Researcher: The target is CheW from Aurantimonadaceae: MLAQTFDTADLHEAAIEIIAFEIGGQQFCVRTTAVREIRGWSKSTPLPGSPHEVMGMMNLRGSIIPIVNMASKLGMAPSEPDARSAVIVAEVQSAVIGLLVDRVADILTVEAKVVQPTPEMRGSFTGGYVTGVLATAQGMICFLDLDRMFAGFTLDEEAA

The starting design is a 64-residue minibinder: HKLGLPPAEGINIQFLLIIFKKAEEEGDLKKALEKRKYFTDEIKKYALENAEDIREIYREYFLQ

Structure prediction before any mutation:
Amino acid sequence: MLAQTFDTADLHEAAIEIIAFEIGGQQFCVRTTAVREIRGWSKSTPLPGSPHEVMGMMNLRGSIIPIVNMASKLGMAPSEPDARSAVIVAEVQSAVIGLLVDRVADILTVEAKVVQPTPEMRGSFTGGYVTGVLATAQGMICFLDLDRMFAGFTLDEEAA
Amino acid sequence: HKLGLPPAEGINIQFLLIIFKKAEEEGDLKKALEKRKYFTDEIKKYALENAEDIREIYREYFLQ
Repeated sequence: MLAQTFDTADLHEAAIEIIAFEIGGQQFCVRTTAVREIRGWSKSTPLPGSPHEVMGMMNLRGSIIPIVNMASKLGMAPSEPDARSAVIVAEVQSAVIGLLVDRVADILTVEAKVVQPTPEMRGSFTGGYVTGVLATAQGMICFLDLDRMFAGFTLDEEAA
Repeated sequence: HKLGLPPAEGINIQFLLIIFKKAEEEGDLKKALEKRKYFTDEIKKYALENAEDIREIYREYFLQ
């Protein structure tokens, strides 16, 4: 059976604001309600023994934030960050996570009702983390479910 | 080529230009900055202090 339609609970929010970004030649977005800030990429401190999608840590005004390579997290071919790369600092439940993306593309306001459900991305190369799709002037943009992507994510092992 | 902007740690230039694109669409830079919580005080201060220089770069990038 087809996957569920994107949750229409957003009907009480006639419009939603998203940040669109690019990973591996594909466009994705998240609602700005999940976003704390967007920063430029700078080389991070690698963390030995960490999962491969965790590139290292960033010192954000005294707070230590993990940086996750979103291409790796989505099961896509990894790409090397460069000067155009950005870190989207997102709050996911109670954690703050830096999402490394290839570039920031836009800030858009869209009507929630135009978000279409997606039963499954072909080949599952997004790991099942896309919950909706949006057709825009920029092309097709996939909505990421950060809560699902980072369910149970933690790096609180420093004191062990 | 040369942006002529003072250095600011952690500022992504592409995002800064997107901020000014939104400001043009909404007609007021201060209101565009203040209505969005993901614009930190740091980026708001930077944008306001350098607004004329950034507008010139944005005009060259998006309007020409």

Where do they meet?

Modeller: Every structure and binding effect here is computed, with nothing measured in an assay. The site consists mostly of target strands, where hydrophobic Ile38, Val104 and Ile107 lie among charged residues such as Glu17, Glu37 and Asp106. The binder covers it with its first helix and two loop stretches.

Researcher: What does the replacement E9L do to the binder's affinity?

Modeller: It is predicted to lower it. Binder Glu9, in the loop before the helix, only grazes target Arg39, yet leucine leaves no reliable binding pose. Losing a negative charge near that arginine may matter, though so faint a contact explains little.

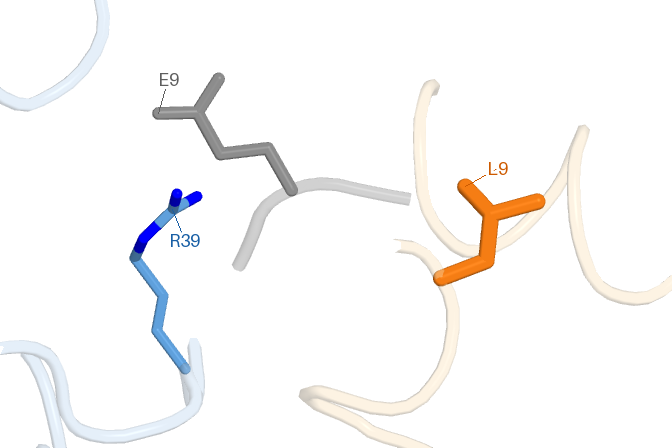
E9L is overlaid on the earlier pose, with the old side chain gray, the new one orange and target Arg39 blue. Each close-up shows one of several predicted models, with close polar atoms joined by dashes; the text counts only contacts that most of the models share.

Researcher: What is the expected binding outcome of R36N?

Modeller: Probably greatly diminished binding. The binder's loop residue Arg36 rests against target Glu17 and forms a salt bridge with it. Asparagine is shorter and neutral, so it cannot keep that charge pair, and the pose becomes uncertain.

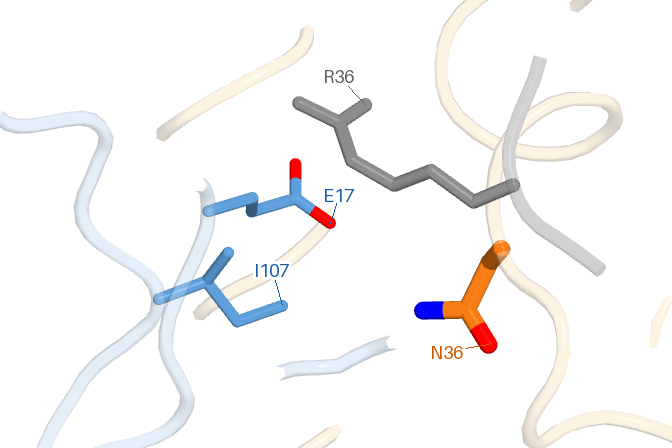
R36N is overlaid on the earlier pose beside target Glu17 and Ile107.

Researcher: If the running best acquires R36Y, which way would binding move?

Modeller: Sharply downward, most likely. Tyrosine offers bulk but no positive charge for target Glu17, and no convincing pose emerges. Size alone apparently cannot stand in for arginine.

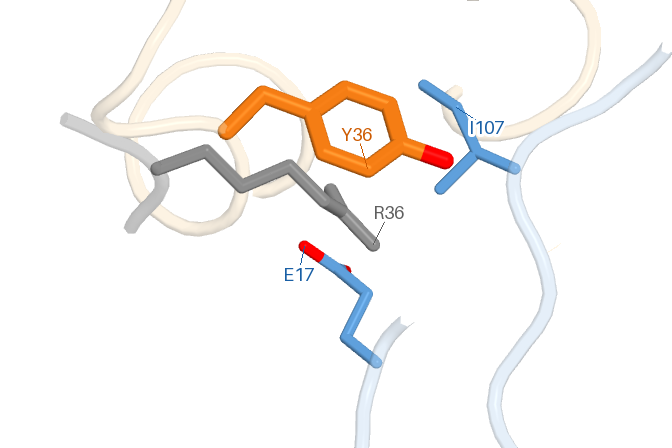
R36Y is overlaid on the earlier pose near target Glu17 and Ile107.

Researcher: What does I18K do to affinity?

Modeller: It lowers predicted affinity greatly. Binder Ile18, on the first helix, lies against the target strand from Val104 to Ile107. With lysine the binder has no dependable placement, plausibly because burying a charge on this largely hydrophobic patch is costly.

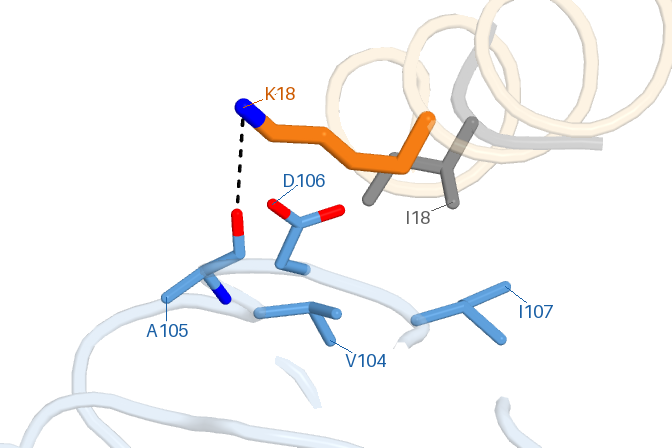
I18K is shown with target Val104, Ala105, Asp106 and Ile107.

Researcher: What should we expect from N12K?

Modeller: Probably much weaker binding. The binder's loop residue Asn12 sits against target Gly40, whereas the lysine variant finds no clear pose. A long, charged side chain may fit poorly so close to the target backbone.

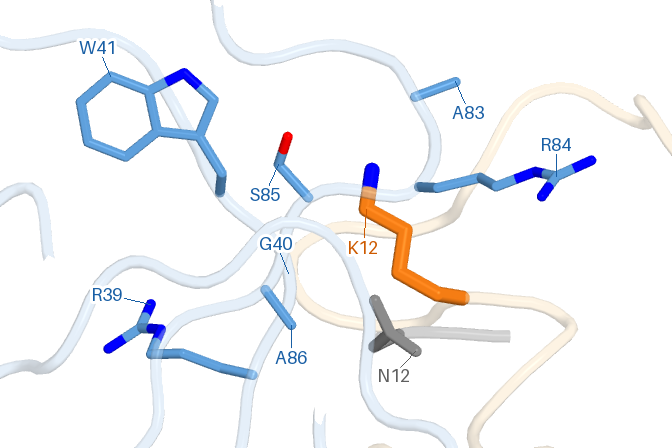
N12K is shown among target residues including Arg39, Gly40, Arg84 and Ser85.

Researcher: Suppose the running best takes Y38N. Where does binding go?

Modeller: Far downward, most likely. From its loop, binder Tyr38 hydrogen-bonds to target Glu17 and contacts target Ile19, Thr32, Val35 and Ile107. Asparagine can form hydrogen bonds but presumably cannot cover the ring's footprint, and the docking becomes unreliable.

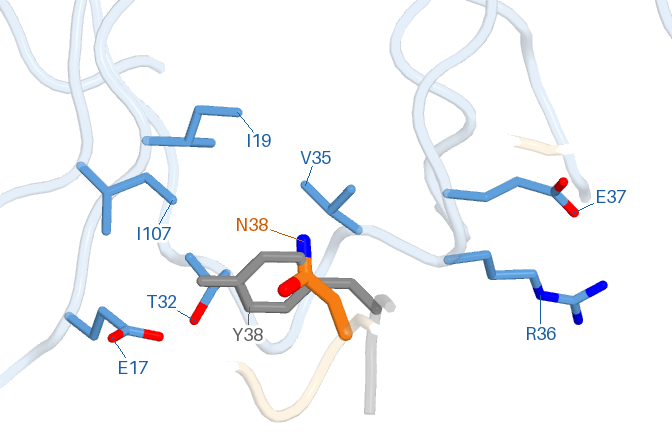
Y38N is shown with target Glu17, Ile19, Thr32, Val35 and Ile107.

Researcher: How does R36D affect affinity?

Modeller: It is predicted to cut it severely. Aspartate puts a negative charge where the binder's arginine pairs with target Glu17, and no trustworthy pose remains. Repulsion may contribute, but what all three replacements here share is the loss of the salt bridge.

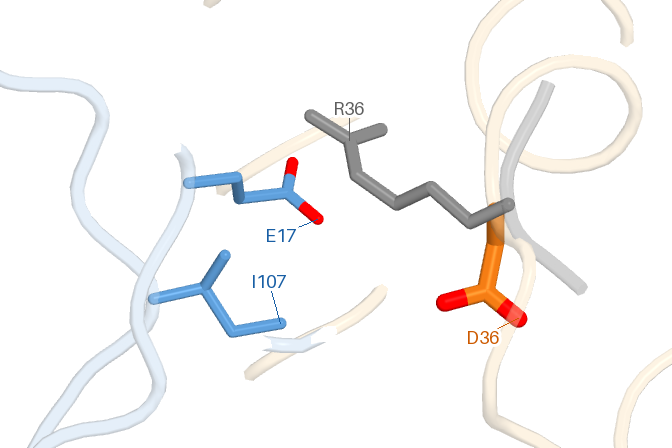
R36D is overlaid on the earlier pose with target Glu17 and Ile107.

Researcher: What is the likely outcome of G10P?

Modeller: Probably diminished binding. The binder's loop residue Gly10 makes a backbone-to-backbone hydrogen bond with target Gly40. Proline merely brushes target Gly40 and Ser42, and the pose shifts. Binder Phe15 gains contact with target Arg39, Gly40 and Ala86, while binder Asn12 leaves target Gly40 and binder Tyr38 leaves target Ile19. Proline's rigid ring and missing amide hydrogen likely disrupt the backbone pairing.

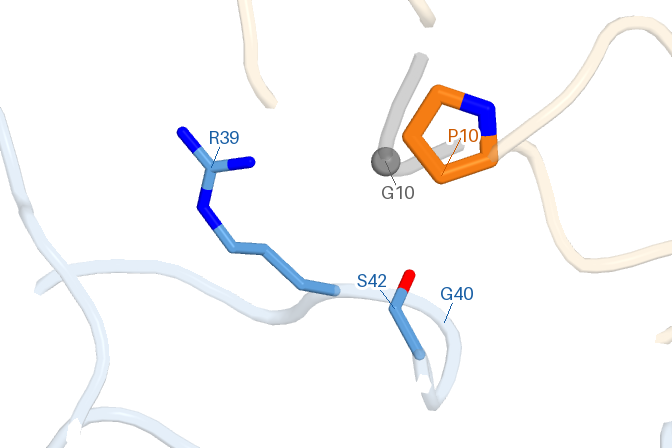
G10P is shown with target Arg39, Gly40 and Ser42.

Researcher: Which direction would binding take with Y38G?

Modeller: Steeply downward, most likely. Glycine removes both the ring's packing and its hydrogen bond to target Glu17, leaving the binder's placement unresolved. As in the asparagine round, this suggests that the tyrosine is an anchor.

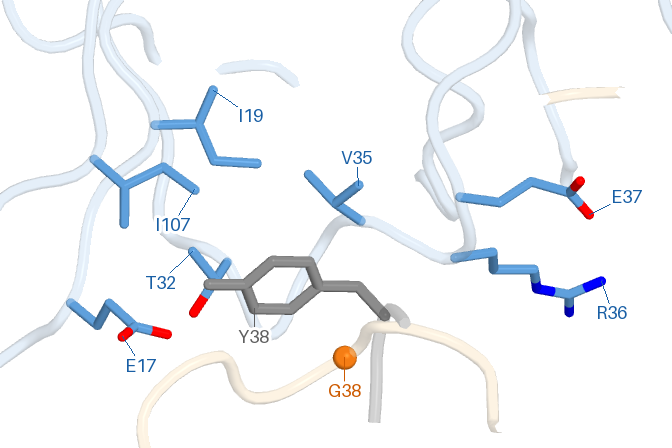
Y38G is shown near target Glu17, Ile19, Thr32, Val35 and Ile107.

Researcher: What does Q14D do to affinity?

Modeller: It raises predicted affinity, and this variant becomes the running best. Binder Gln14, on the first helix, hardly reaches target Val104, whereas aspartate settles against target Arg84 in a salt bridge. Binder Phe15, Asn12 and Tyr38 gain and lose the same contacts as with G10P, so the new charge pair is the likelier source of the benefit.

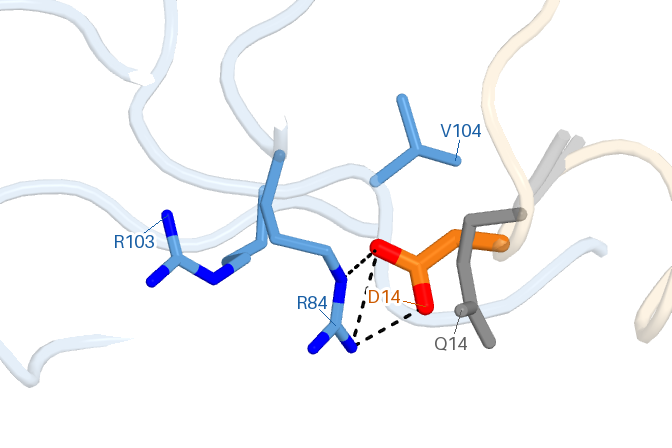
Q14D is shown with target Arg84, Arg103 and Val104.

Researcher: What outcome is expected from adding I13G?

Modeller: Probably unchanged binding, so the running best keeps Ile13. This helix residue leans on target Arg84, while glycine makes no lasting contact. Binder Asp14 also loses its packing against that arginine, suggesting that packing there matters less than charge.

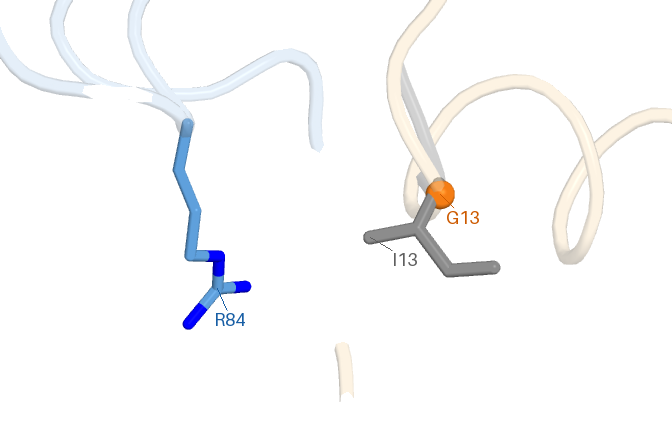
I13G is shown beside target Arg84.

Researcher: If the running best acquires D14M, where does binding move?

Modeller: A long way down, most likely. Neutral methionine cannot keep the aspartate's salt bridge to target Arg84, and the pose is no longer well defined. That supports the value of an acid here, although neutral glutamine does allow a pose, so methionine may also fit badly.

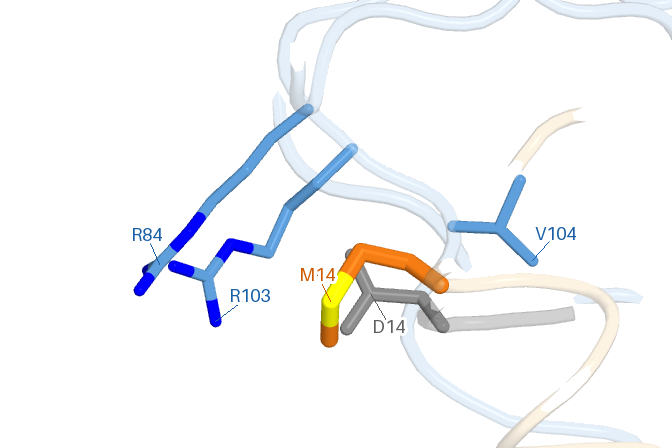
D14M is shown near target Arg84, Arg103 and Val104.

Researcher: What does Y38E do to affinity?

Modeller: It lowers computed affinity greatly. In the running best, binder Tyr38 hydrogen-bonds to target Glu17, touches target Thr32, Glu37 and Ile107, and pairs its backbone with target Ile38. Glutamate keeps that backbone bond and lies against target Glu37 and Ile38, but brings a like charge close to Glu17. Binder Phe15 also loses target Arg39, Gly40 and Ala86. The backbone bond apparently cannot make up for the missing ring, and repulsion may add to the cost.

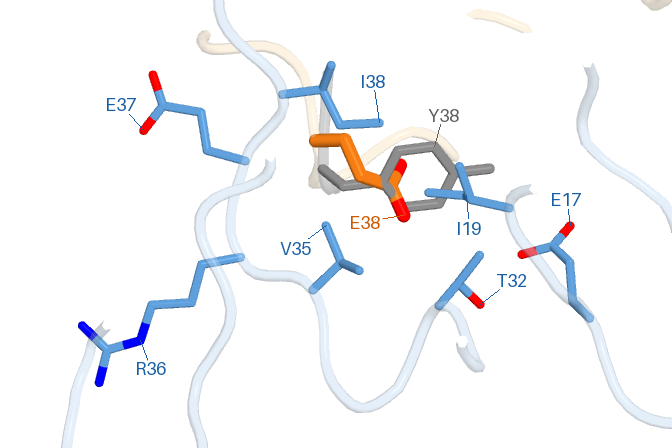
Y38E is shown with target Glu17, Thr32, Glu37 and Ile38.

Researcher: What is the expected result of F39D?

Modeller: Probably weaker binding. The binder's loop residue Phe39 covers target Ile38 and Ile107, while aspartate holds no stable contact. Binder Phe15 trades target Arg39, Gly40 and Ala86 for Ile107, binder Asn12 reaches target Ala86, and binder Glu42 forms a salt bridge with target Arg39. These gains seem not to repay the lost hydrophobic cover.

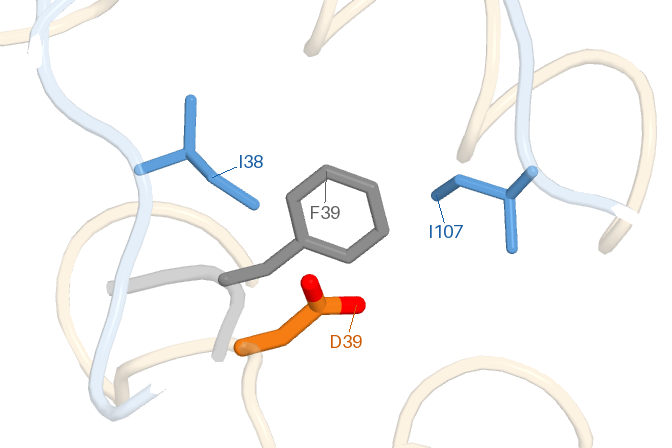
F39D is shown beside target Ile38 and Ile107.

Researcher: Which way would I18Y move binding?

Modeller: Strongly downward, most likely. Binder Ile18 nestles against target Val104, Asp106 and Ile107, but tyrosine only skims Asp106, and binder Lys22 loses its contact with target Ile107. Taken with the lysine round, this suggests a spot suited to a compact hydrophobic side chain.

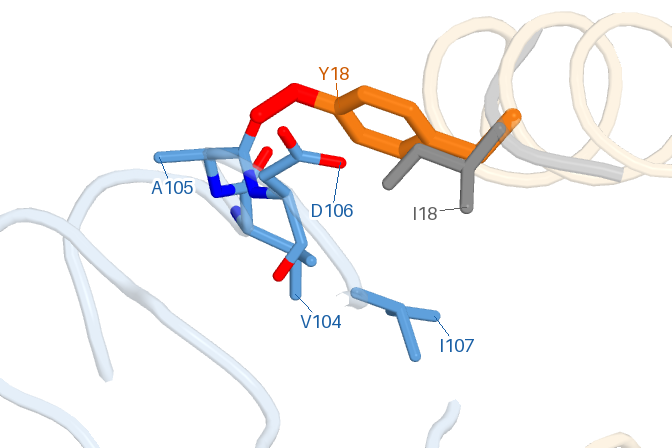
I18Y is shown against target Val104, Ala105, Asp106 and Ile107.

Researcher: How does F15I affect affinity?

Modeller: It is predicted to raise it, and the replacement joins Q14D in the running best. On the first helix, binder Phe15 contacts target Ile38, Arg39, Gly40, Ala86 and Val104. Isoleucine gives up Gly40 and Ala86, but binder Asn12 regains target Gly40, and binder Tyr38 picks up packing with target Ile19 and Ile38. The smaller side chain may let both loops seat more closely.

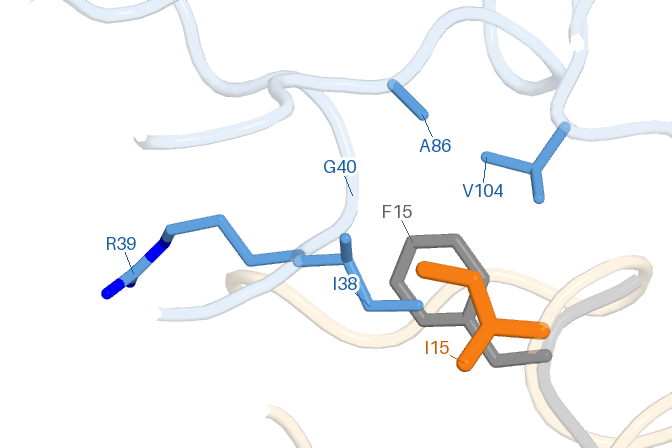
F15I is shown with target Ile38, Arg39, Gly40, Ala86 and Val104.

Researcher: What should we expect of T40S?

Modeller: Probably unchanged binding, so threonine stays. The binder's loop residue Thr40 rests on target Glu37, while serine lightly touches target Glu37 and Arg61. Threonine's extra methyl group appears to contribute little.

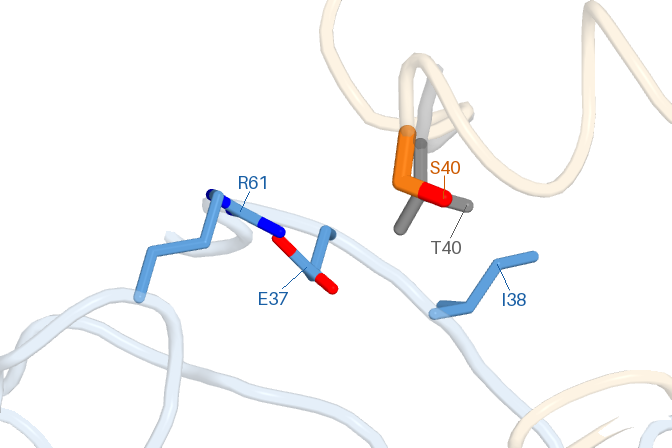
T40S is shown with target Glu37, Ile38 and Arg61.

Researcher: Which design is best overall?

Modeller: The one carrying Q14D and F15I, predicted to bind far better than the start: HKLGLPPAEGINIDILLIIFKKAEEEGDLKKALEKRKYFTDEIKKYALENAEDIREIYREYFLQ

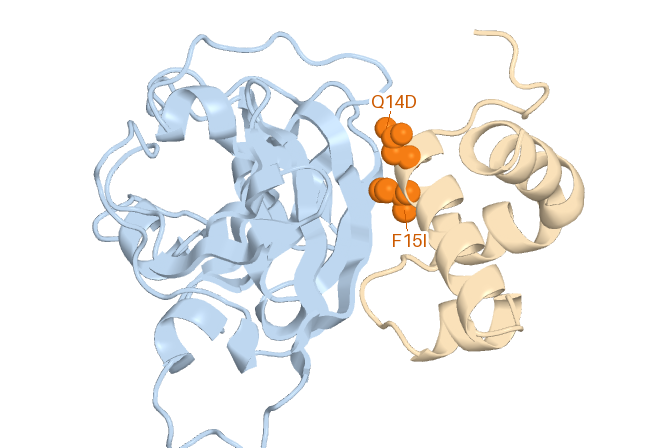
The final complex has the target in pale blue and the binder in pale orange, with binder Asp14 and Ile15 as orange spheres.

Researcher: What does this target want from a binder?

Modeller: The predictions favor a hydrophobic center over target Ile38, Val104 and Ile107, supplied by compact isoleucines at binder positions 15 and 18 and by the rings of binder Tyr38 and Phe39. Around it, they favor complementary charges: binder Asp14 for target Arg84, and binder Arg36 for target Glu17, which also hydrogen-bonds to the tyrosine. Binder Lys21 pairs with target Asp106, though no round tests it.

Before the helix, they favor keeping binder Glu9, Gly10 for its backbone bond to target Gly40, and Asn12, which in the final design hydrogen-bonds to the backbone of target Arg84 and Ser85. Binder positions 13 and 40 tolerate the smaller residues tried. The predictions argue against charge or a bulky ring at binder position 18, acids facing target Glu17 or the hydrophobic center, proline at 10, lysine at 12, and giving up the tyrosine at 38 or either tested salt bridge.